# Fitting an antibody to a charged and aromatic helical surface

This site poses a mixed chemical problem. Its helices expose aromatic rings close to acidic and basic groups, so a binder must cover greasy surface without stranding charges. The target is a dATP/dGTP diphosphohydrolase N-terminal domain-containing protein from a marine sediment metagenome. Every structure and outcome here is a model's prediction, not an experimental result.

Target sequence: MNERDRLLRTAIFDEIDTERKRDEELWGHEFDNKNTPNDWVTFVIWYLSRMADVNPLRRDGGKGYSTHYRLNIIKAAVVIVAAIEAFDRAQGAVKRHYE

Starting antibody Fv: VH: EVQLQQSGPVLVKPGASVKISCKASGYGSTLILVHWVRQSNGKSLEWIGRIETKDGKTSYKHNFKDKASLTVDKSSSTAYMELHSLTSEDSAVYYCARLLLEYWGQGTTLTVSS VL: QAVVTQESALTTSPGETVTLTCRSSTGAVGTDYSANWVQEKPDHLFTGLIAGTRIRLPGVPARFSGSLIGDKAALTITGAQTEDEAIYFCALEKDDILVFGGGTKLTVL

In silico complex, binder last:
């Protein structure tokens, strides 16, 4: 993997982390821990379904990427991160140890 | 499982206001967004509006903008719809539904007596 | 204002494939609108099936699928079952506003 691609990926993870922290301030772990796996999937579907704008033939000039597209993809990723965090908290164990 | 529990049936006189509640309970009780829909005579559905629980942002069907007021209490996972200046034409069953219309409340029957 | 039109009734048999459609008077599904499909069973039991025109919601049987046929939304039931007898509503969504169709009564004999 070349240096440019590595830097791009790092910036994306930083953006997701920033947005995750903002959402955590609003919702907190108390609410997240109440969601079922189906709830998390439904929330991701909501952000993805808003991407009716992802059709590159849309009337916004057909550019393939729009601010709406990228925003909703990032929001979906943030929800996925929250879902993984909630799953890991419910397991009570972060690491497995070989005895 | 998610359950959306609505307040019980209401009988009121014309001109009154009523407040209907929709409480999410059980696993998945987080309300990200709530739709309100009514069904008259057991047939057609009319979308009234929606509210986002994060910031209280609302969207209303044009003909309901002065009829309905939507609020939410995030801490109790309860959405509310207040209906104003009721007439007999507002008699219907009112439903709340979550986010993608995937889960619905049991309905609240509103009767405006003639 | 948009008028959302669905077939009033359709009849099918167990094992058959049936397709319900939904159109807007003011635009195209896929380009201008996204479609949501909701099932109403007896005693006002409402359940969401499809969102974003094509996405089957969690827990919905695989025989249900959403698609486009030209400018219309389509709900297809591949291998209909007797328990699929219900009323199916389409809700078309644009700019955070939803408009329901009149519903299609599906009879499975």
């Amino acid at each position: 993997m070349n240096e440019r691609d590595r830097l791009l990926r790092t910036a994306i993870f930083d953006e997701i982390d920033t947005e995750r922290k903002r959402d955590e301030e609003l919702w907190g772990h108390e609410f997240d821990n109440k969601n079922t796996p189906n709830d998390w999937v439904t929330f991701v579907i909501w952000y993805l379904s808003r991407m009716a704008d992802v059709n590159p033939l849309r009337r916004d000039g057909g550019k393939g990427y729009s601010t709406h597209y990228r925003l909703n993809i990032i929001k979906a990723a943030v929800v996925i991160v929250a879902a993984i965090e909630a799953f890991d908290r419910a397991q009570g164990a972060v690491k497995r140890h070989y005895e | 499982e998610v359950q959306l529990q609505q307040s019980g049936p209401v009988l009121v006189k014309p001109g009154a206001s009523v407040k209907i509640s929709c409480k999410a309970s059980g696993y998945g009780s987080t309300l990200i967004l709530v739709h309100w829909v009514r069904q008259s005579n057991g047939k057609s559905l009319e979308w009234i509006g929606r509210i986002e629980t994060k910031d209280g942002k609302t969207s209303y069907k044009h003909n309901f903008k002065d009829k309905a007021s939507l609020t939410v209490d995030k801490s109790s996972s309860t959405a509310y719809m207040e209906l104003h200046s009721l007439t007999s034409e507002d008699s219907a069953v009112y439903y709340c539904a979550r986010l993608l219309l995937e889960y619905w409340g049991q309905g609240t029957t509103l009767t405006v007596s003639s | 204002q948009a008028v959302v039109t669905q077939e009033s009734a359709l009849t099918t048999s167990p094992g058959e494939t049936v397709t319900l459609t939904c159109r807007s008077s003011t635009g195209a599904v896929g380009t201008d609108y996204s479609a949501n499909w909701v099932q109403e069973k007896p005693d006002h039991l409402f359940t969401g099936l499809i969102a974003g025109t094509r996405i089957r919601l969690p827990g919905v049987p695989a025989r249900f699928s959403g698609s486009l046929i030209g400018d219309k939304a389509a709900l297809t039931i591949t291998g209909a079952q007797t328990e699929d007898e219900a009323i199916y509503f389409c809700a078309l969504e644009k700019d955070d506003i939803l408009v329901f169709g009149g519903g299609t009564k599906l009879t499975v004999l």

H: and L: mark the binder's heavy and light chains, each numbered sequentially rather than by an antibody scheme. Unprefixed residues belong to the target. Each trial modifies the reference, the best design so far.

## Trial 1

Carrying H: leucine 100 to alanine and L: aspartate 95 to methionine, the binder is predicted to bind more strongly than the starting reference. In CDR-H3, H:Leu100 packs against Thr42, Ile45 and Trp46, whereas alanine only grazes Thr42 and Trp46. Neither residue at L:95 makes steady contact, but neighbouring L:Asp96 gains a salt bridge to Arg50, which may help. Both substitutions carry forward.

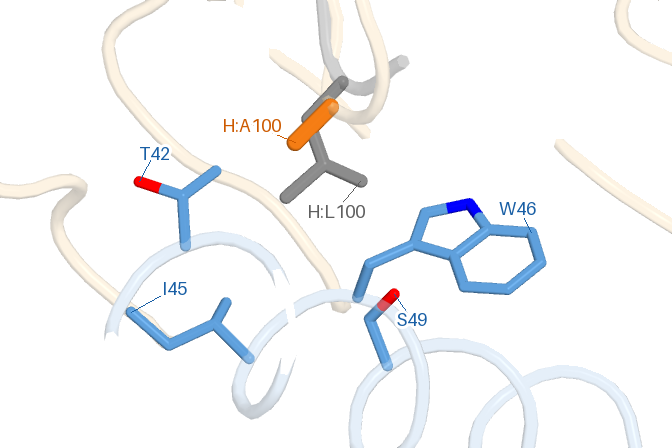
H: leucine 100 to alanine near Thr42, Ile45 and Trp46, with the old side chain gray, the new orange and target residues blue. These views use one predicted model apiece and draw its polar contacts as dashes; only those that persist from model to model count as bonds in the text.

## Trial 2

The variant with H: isoleucine 32 to proline, H: leucine 99 to aspartate and H: glutamate 102 to valine loses predicted affinity. It has no reliable pose. H:Ile32 and H:Leu99 both cover Phe43 in the reference, so a backbone constraint and a charge plausibly disrupt this hydrophobic patch.

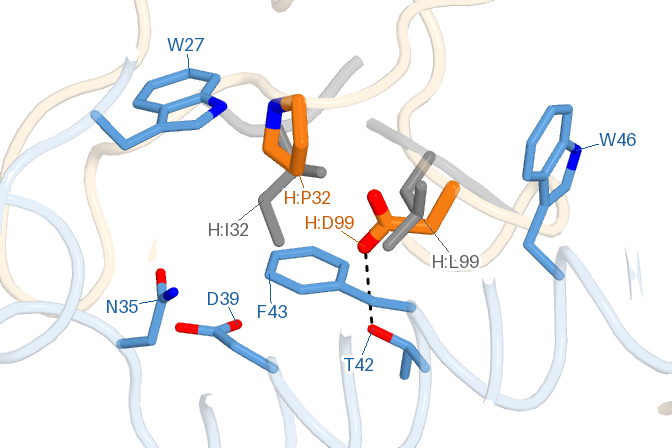
H: leucine 99 to aspartate and H: isoleucine 32 to proline, with Trp27, Phe43 and Trp46.

## Trial 3

What H: leucine 31 to valine, H: leucine 99 to isoleucine and L: glutamate 93 to aspartate do to predicted binding is improve it greatly. H:Ile99 keeps Phe43 and Trp46 and trades Thr42 for Tyr47, suggesting that its branching suits the aromatic cluster. In CDR-L3, L:Asp93 pairs with Arg50 where glutamate has no steady partner. H:Val31 merely brushes Trp27. All three enter the reference, their contributions unseparated.

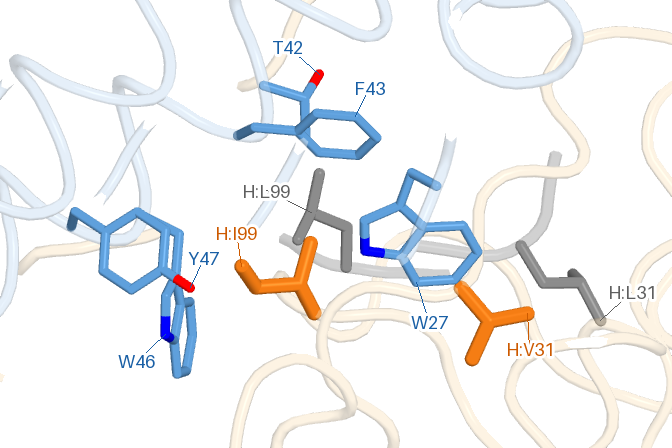
H: leucine 99 to isoleucine and H: leucine 31 to valine, with Trp27, Phe43, Trp46 and Tyr47.

## Trial 4

Were the binder to take on H: tyrosine 27 to phenylalanine, H: threonine 30 to lysine and L: serine 34 to proline, predicted binding would improve. In CDR-H1, H:Lys30 gives up threonine's hydrogen bond to the Phe31 backbone but bridges to Asp23 and Asp32 while lying against Trp27 and Phe31. A greasy stem with a charged tip seems apt here. H:Phe27 settles against Thr36 and L:Pro34 against Arg50, firming up glancing contacts. This becomes the reference.

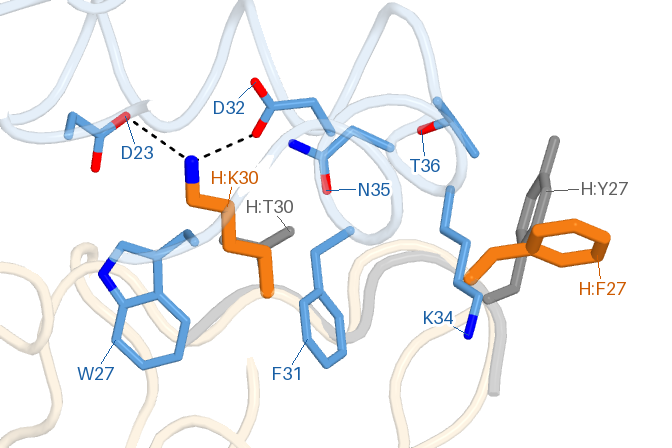
H: threonine 30 to lysine and H: tyrosine 27 to phenylalanine, with Asp23, Trp27, Asp32 and Thr36.

## Trial 5

Against the target, the variant with H: isoleucine 99 to leucine and L: aspartate 93 to glutamate is predicted to perform far worse than the reference. H:Leu99 gains a backbone hydrogen bond with Trp46 but loses Tyr47, as does H:Glu52. L:Glu93 still pairs with Arg50, yet H:Arg50 now approaches that same positive charge. This double reversion supports the pair from trial 3 without separating its members.

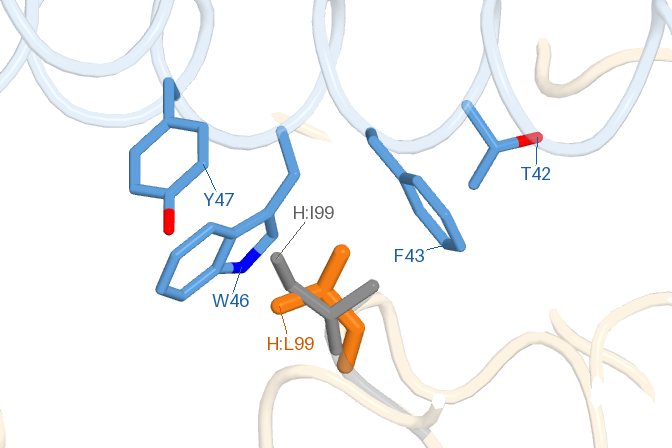
H: isoleucine 99 to leucine, with Phe43, Trp46 and Tyr47.

## Trial 6

With H: lysine 30 to histidine and L: proline 58 to tyrosine, predicted binding deteriorates sharply. Histidine retains the aromatic packing and hydrogen-bonds to Asp32, but lysine's salt bridges vanish. In CDR-L2, L:Tyr58 hydrogen-bonds to Asn38 while abandoning proline's packing on Val41 and Ile45. The new hydrogen bonds apparently cannot repay these losses.

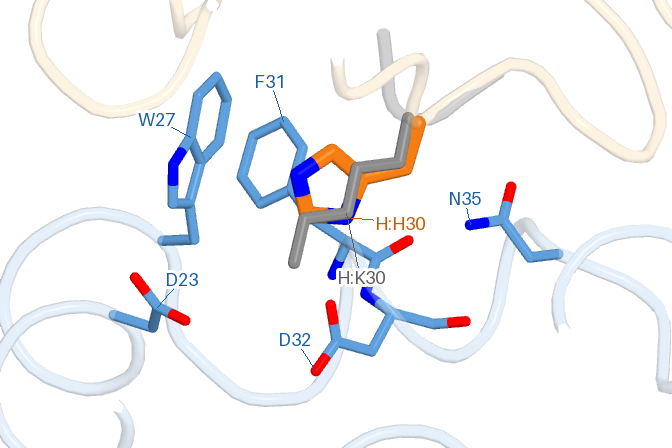
H: lysine 30 to histidine, with Asp23, Trp27, Phe31 and Asp32.

## Trial 7

Carrying H: lysine 54 to tyrosine, H: alanine 100 to phenylalanine and L: proline 34 to glutamine, the binder is probably much weaker than the reference. The model cannot place it confidently. Tyrosine cannot reproduce the H:Lys54 salt bridge to Glu19, and phenylalanine may crowd Trp46, against which H:Ala100 now rests.

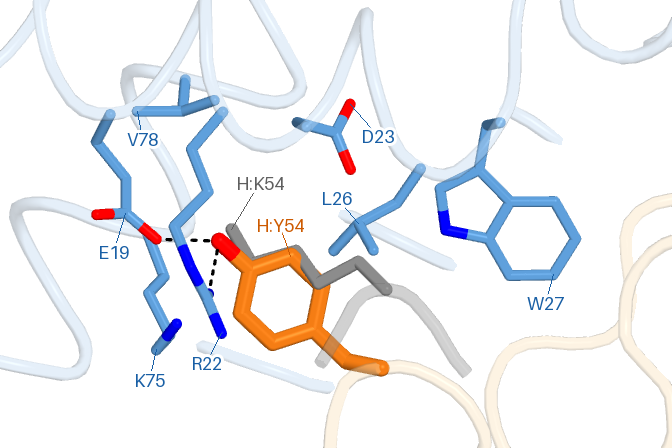
H: lysine 54 to tyrosine, with Glu19, Arg22 and Asp23.

## Trial 8

The variant with H: glycine 28 to proline, L: tyrosine 33 to phenylalanine and L: aspartate 93 to phenylalanine loses much predicted affinity. The H:Gly28 backbone hydrogen-bonds to Lys34 and Asp39, whereas proline, lacking an amide hydrogen, holds neither. L:Phe93 exchanges the Arg50 salt bridge for packing on Trp46. Either residue at L:33 only skims Val54, making the other changes likelier causes.

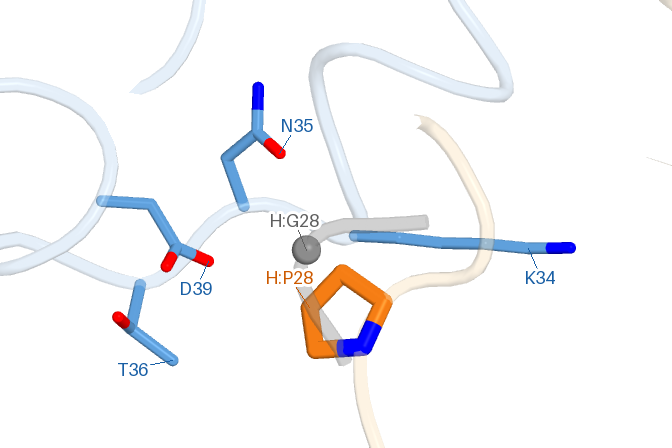
H: glycine 28 to proline, with Lys34 and Asp39.

## Trial 9

The predicted effect of H: histidine 35 to tryptophan, H: threonine 53 to tryptophan and H: glutamate 102 to tyrosine is to reduce binding greatly. No dependable pose emerges. The original residues already touch Trp46, Trp27 and Thr42 respectively, so larger rings may lack room.

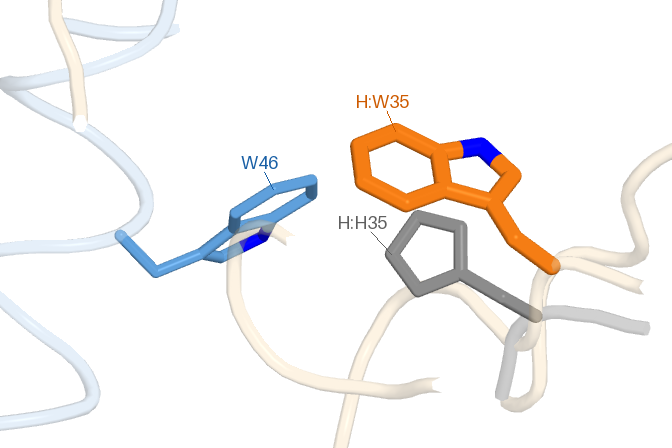
H: histidine 35 to tryptophan, with Trp46.

## Trial 10

Were the binder to take on H: phenylalanine 27 to tyrosine, H: alanine 100 to aspartate and L: threonine 31 to lysine, a large loss of binding would be expected. The pose is uncertain. Aspartate could bury a charge against Trp46, and lysine could repel Arg58, which hydrogen-bonds to the L:Thr31 backbone.

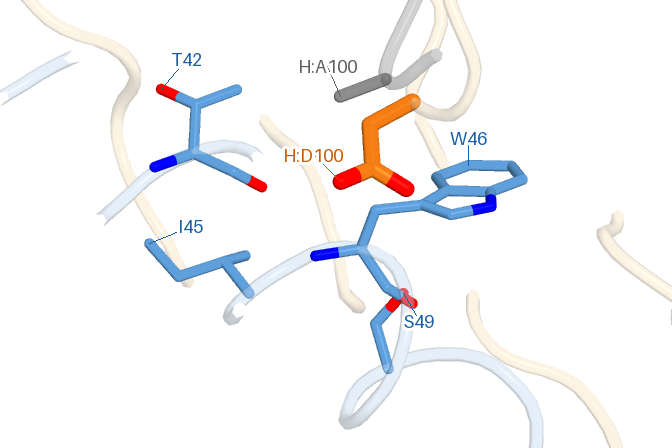
H: alanine 100 to aspartate near Thr42, Ile45 and Trp46, with the variant laid onto the reference pose.

## Trial 11

The variant with H: arginine 98 to tyrosine, L: proline 58 to serine and L: aspartate 96 to threonine performs far worse than the reference in the model. It has no trustworthy pose. The substitutions remove the charges that pair with Asp39 and Arg50, along with the ring covering Val41 and Ile45. Any of these could matter.

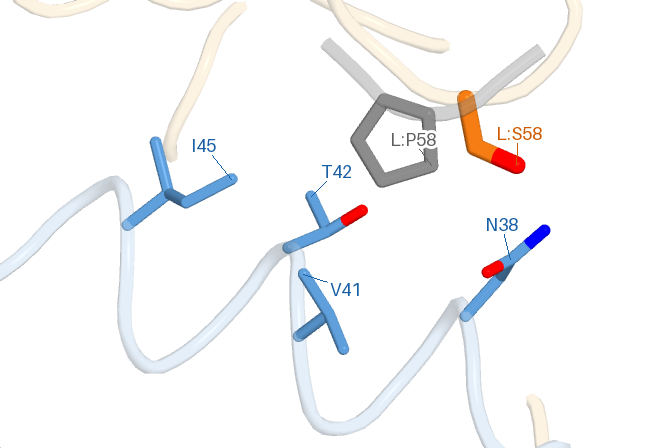
L: proline 58 to serine near Asn38, Val41 and Ile45, with the variant laid onto the reference pose.

## Trial 12

With H: phenylalanine 27 to tyrosine, H: histidine 35 to isoleucine and L: proline 34 to glutamate, predicted binding deteriorates steeply. H:Tyr27 keeps Thr36, but H:Ile35 loses Trp46. L:Glu34 leaves Arg50 to hydrogen-bond with the Ala52 backbone, so placing an acid near an arginine does not ensure a salt bridge.

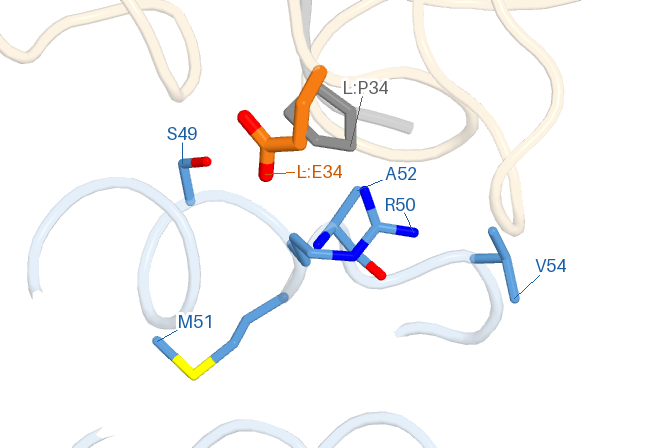
L: proline 34 to glutamate, with Arg50 and Ala52.

## Trial 13

Carrying L: proline 34 to phenylalanine and L: aspartate 93 to glutamate, the binder is probably far weaker than the reference. Both positions keep their Arg50 interactions, so direct contacts do not explain this. As in trial 5, H:Glu52 loses Tyr47 and H:Arg50 nears the target's Arg50, hinting at a shifted fit.

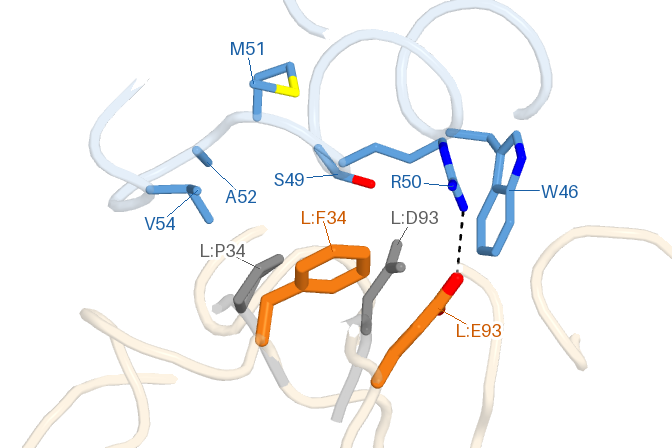
L: proline 34 to phenylalanine and L: aspartate 93 to glutamate, with Trp46 and Arg50.

## Trial 14

The variant with H: arginine 98 to proline and L: aspartate 96 to valine suffers a large drop in predicted affinity. Its placement is unresolved. As in trial 11, the charges facing Asp39 and Arg50 disappear together, suggesting that at least one is important. Proline may also distort CDR-H3.

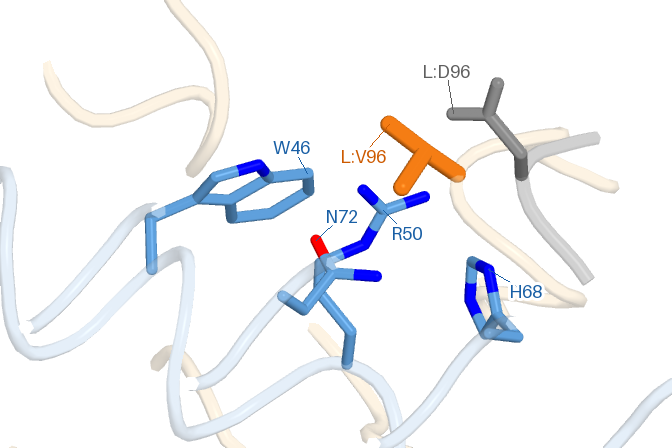
L: aspartate 96 to valine near Arg50 and His68, with the variant laid onto the reference pose.

## Trial 15

What H: isoleucine 32 to tryptophan, L: proline 34 to valine and L: proline 58 to glutamine do to predicted binding is reduce it severely. H:Trp32 keeps Phe43 and Tyr47 and also reaches Asp23, Trp40 and Val79, while L:Val34 retains Arg50. However, L:Gln58 loses Val41 and Ile45, and CDR-H3 gives up packing at H:100 and H:102. Extra contact in one place may cost the fit elsewhere.

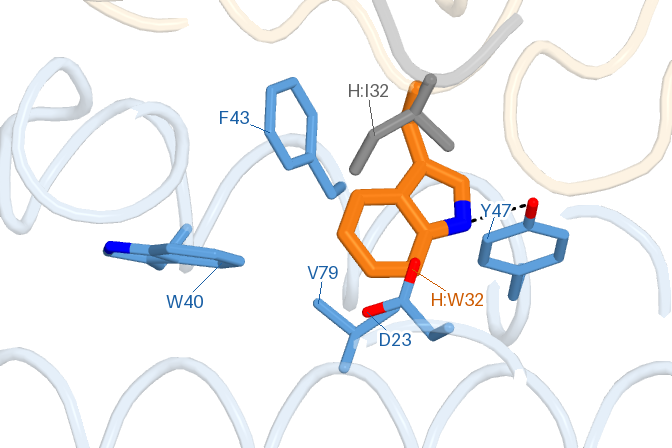
H: isoleucine 32 to tryptophan, with Trp40, Phe43, Tyr47 and Val79.

## Trial 16

Were the binder to take on H: glycine 28 to arginine and L: aspartate 93 to tryptophan, predicted binding would fall substantially. H:Arg28 only grazes Lys34, forfeiting glycine's backbone hydrogen bonds, and L:Trp93 packs on Trp46 instead of pairing with Arg50. Different side chains thus repeat the losses of trial 8.

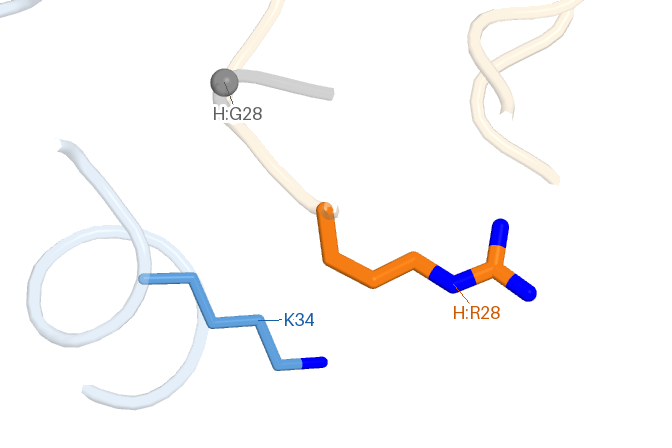
H: glycine 28 to arginine near Lys34, with the reference binder laid onto the new pose.

## What this target wants from a binder

The best design is the trial 4 reference, which also carries the substitutions of trials 1 and 3. It is predicted to bind far better than the start, with a confidently modelled interface.

Final sequence: VH: EVQLQQSGPVLVKPGASVKISCKASGFGSKVILVHWVRQSNGKSLEWIGRIETKDGKTSYKHNFKDKASLTVDKSSSTAYMELHSLTSEDSAVYYCARIALEYWGQGTTLTVSS VL: QAVVTQESALTTSPGETVTLTCRSSTGAVGTDYPANWVQEKPDHLFTGLIAGTRIRLPGVPARFSGSLIGDKAALTITGAQTEDEAIYFCALDKMDILVFGGGTKLTVL

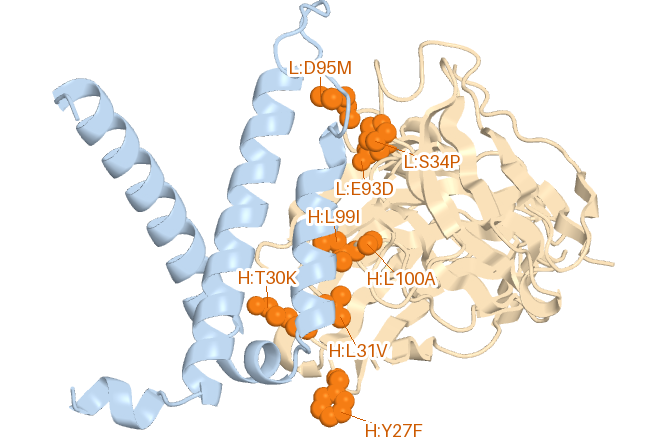
The final complex, with the target pale blue, the binder pale orange and side chains that differ from the start as orange spheres.

Because substitutions arrive in groups, individual preferences remain inferences. Over Phe43, Trp46 and Tyr47, the predictions favor modest side chains: isoleucine at H:32 and H:99, histidine at H:35 and alanine at H:100. They favor glycine at H:28 for backbone hydrogen bonding, and proline at L:34 and L:58 for compact packing.

Around this core they favor matched charges: H:Lys30 for Asp23 and Asp32, H:Lys54 for Glu19, H:Arg98 for Asp39, and aspartates at L:93 and L:96 for Arg50. They disfavor acids against the aromatic cluster, large rings at positions already filled, exchanges of salt bridges for packing, and fits that bring H:Arg50 toward the target's Arg50.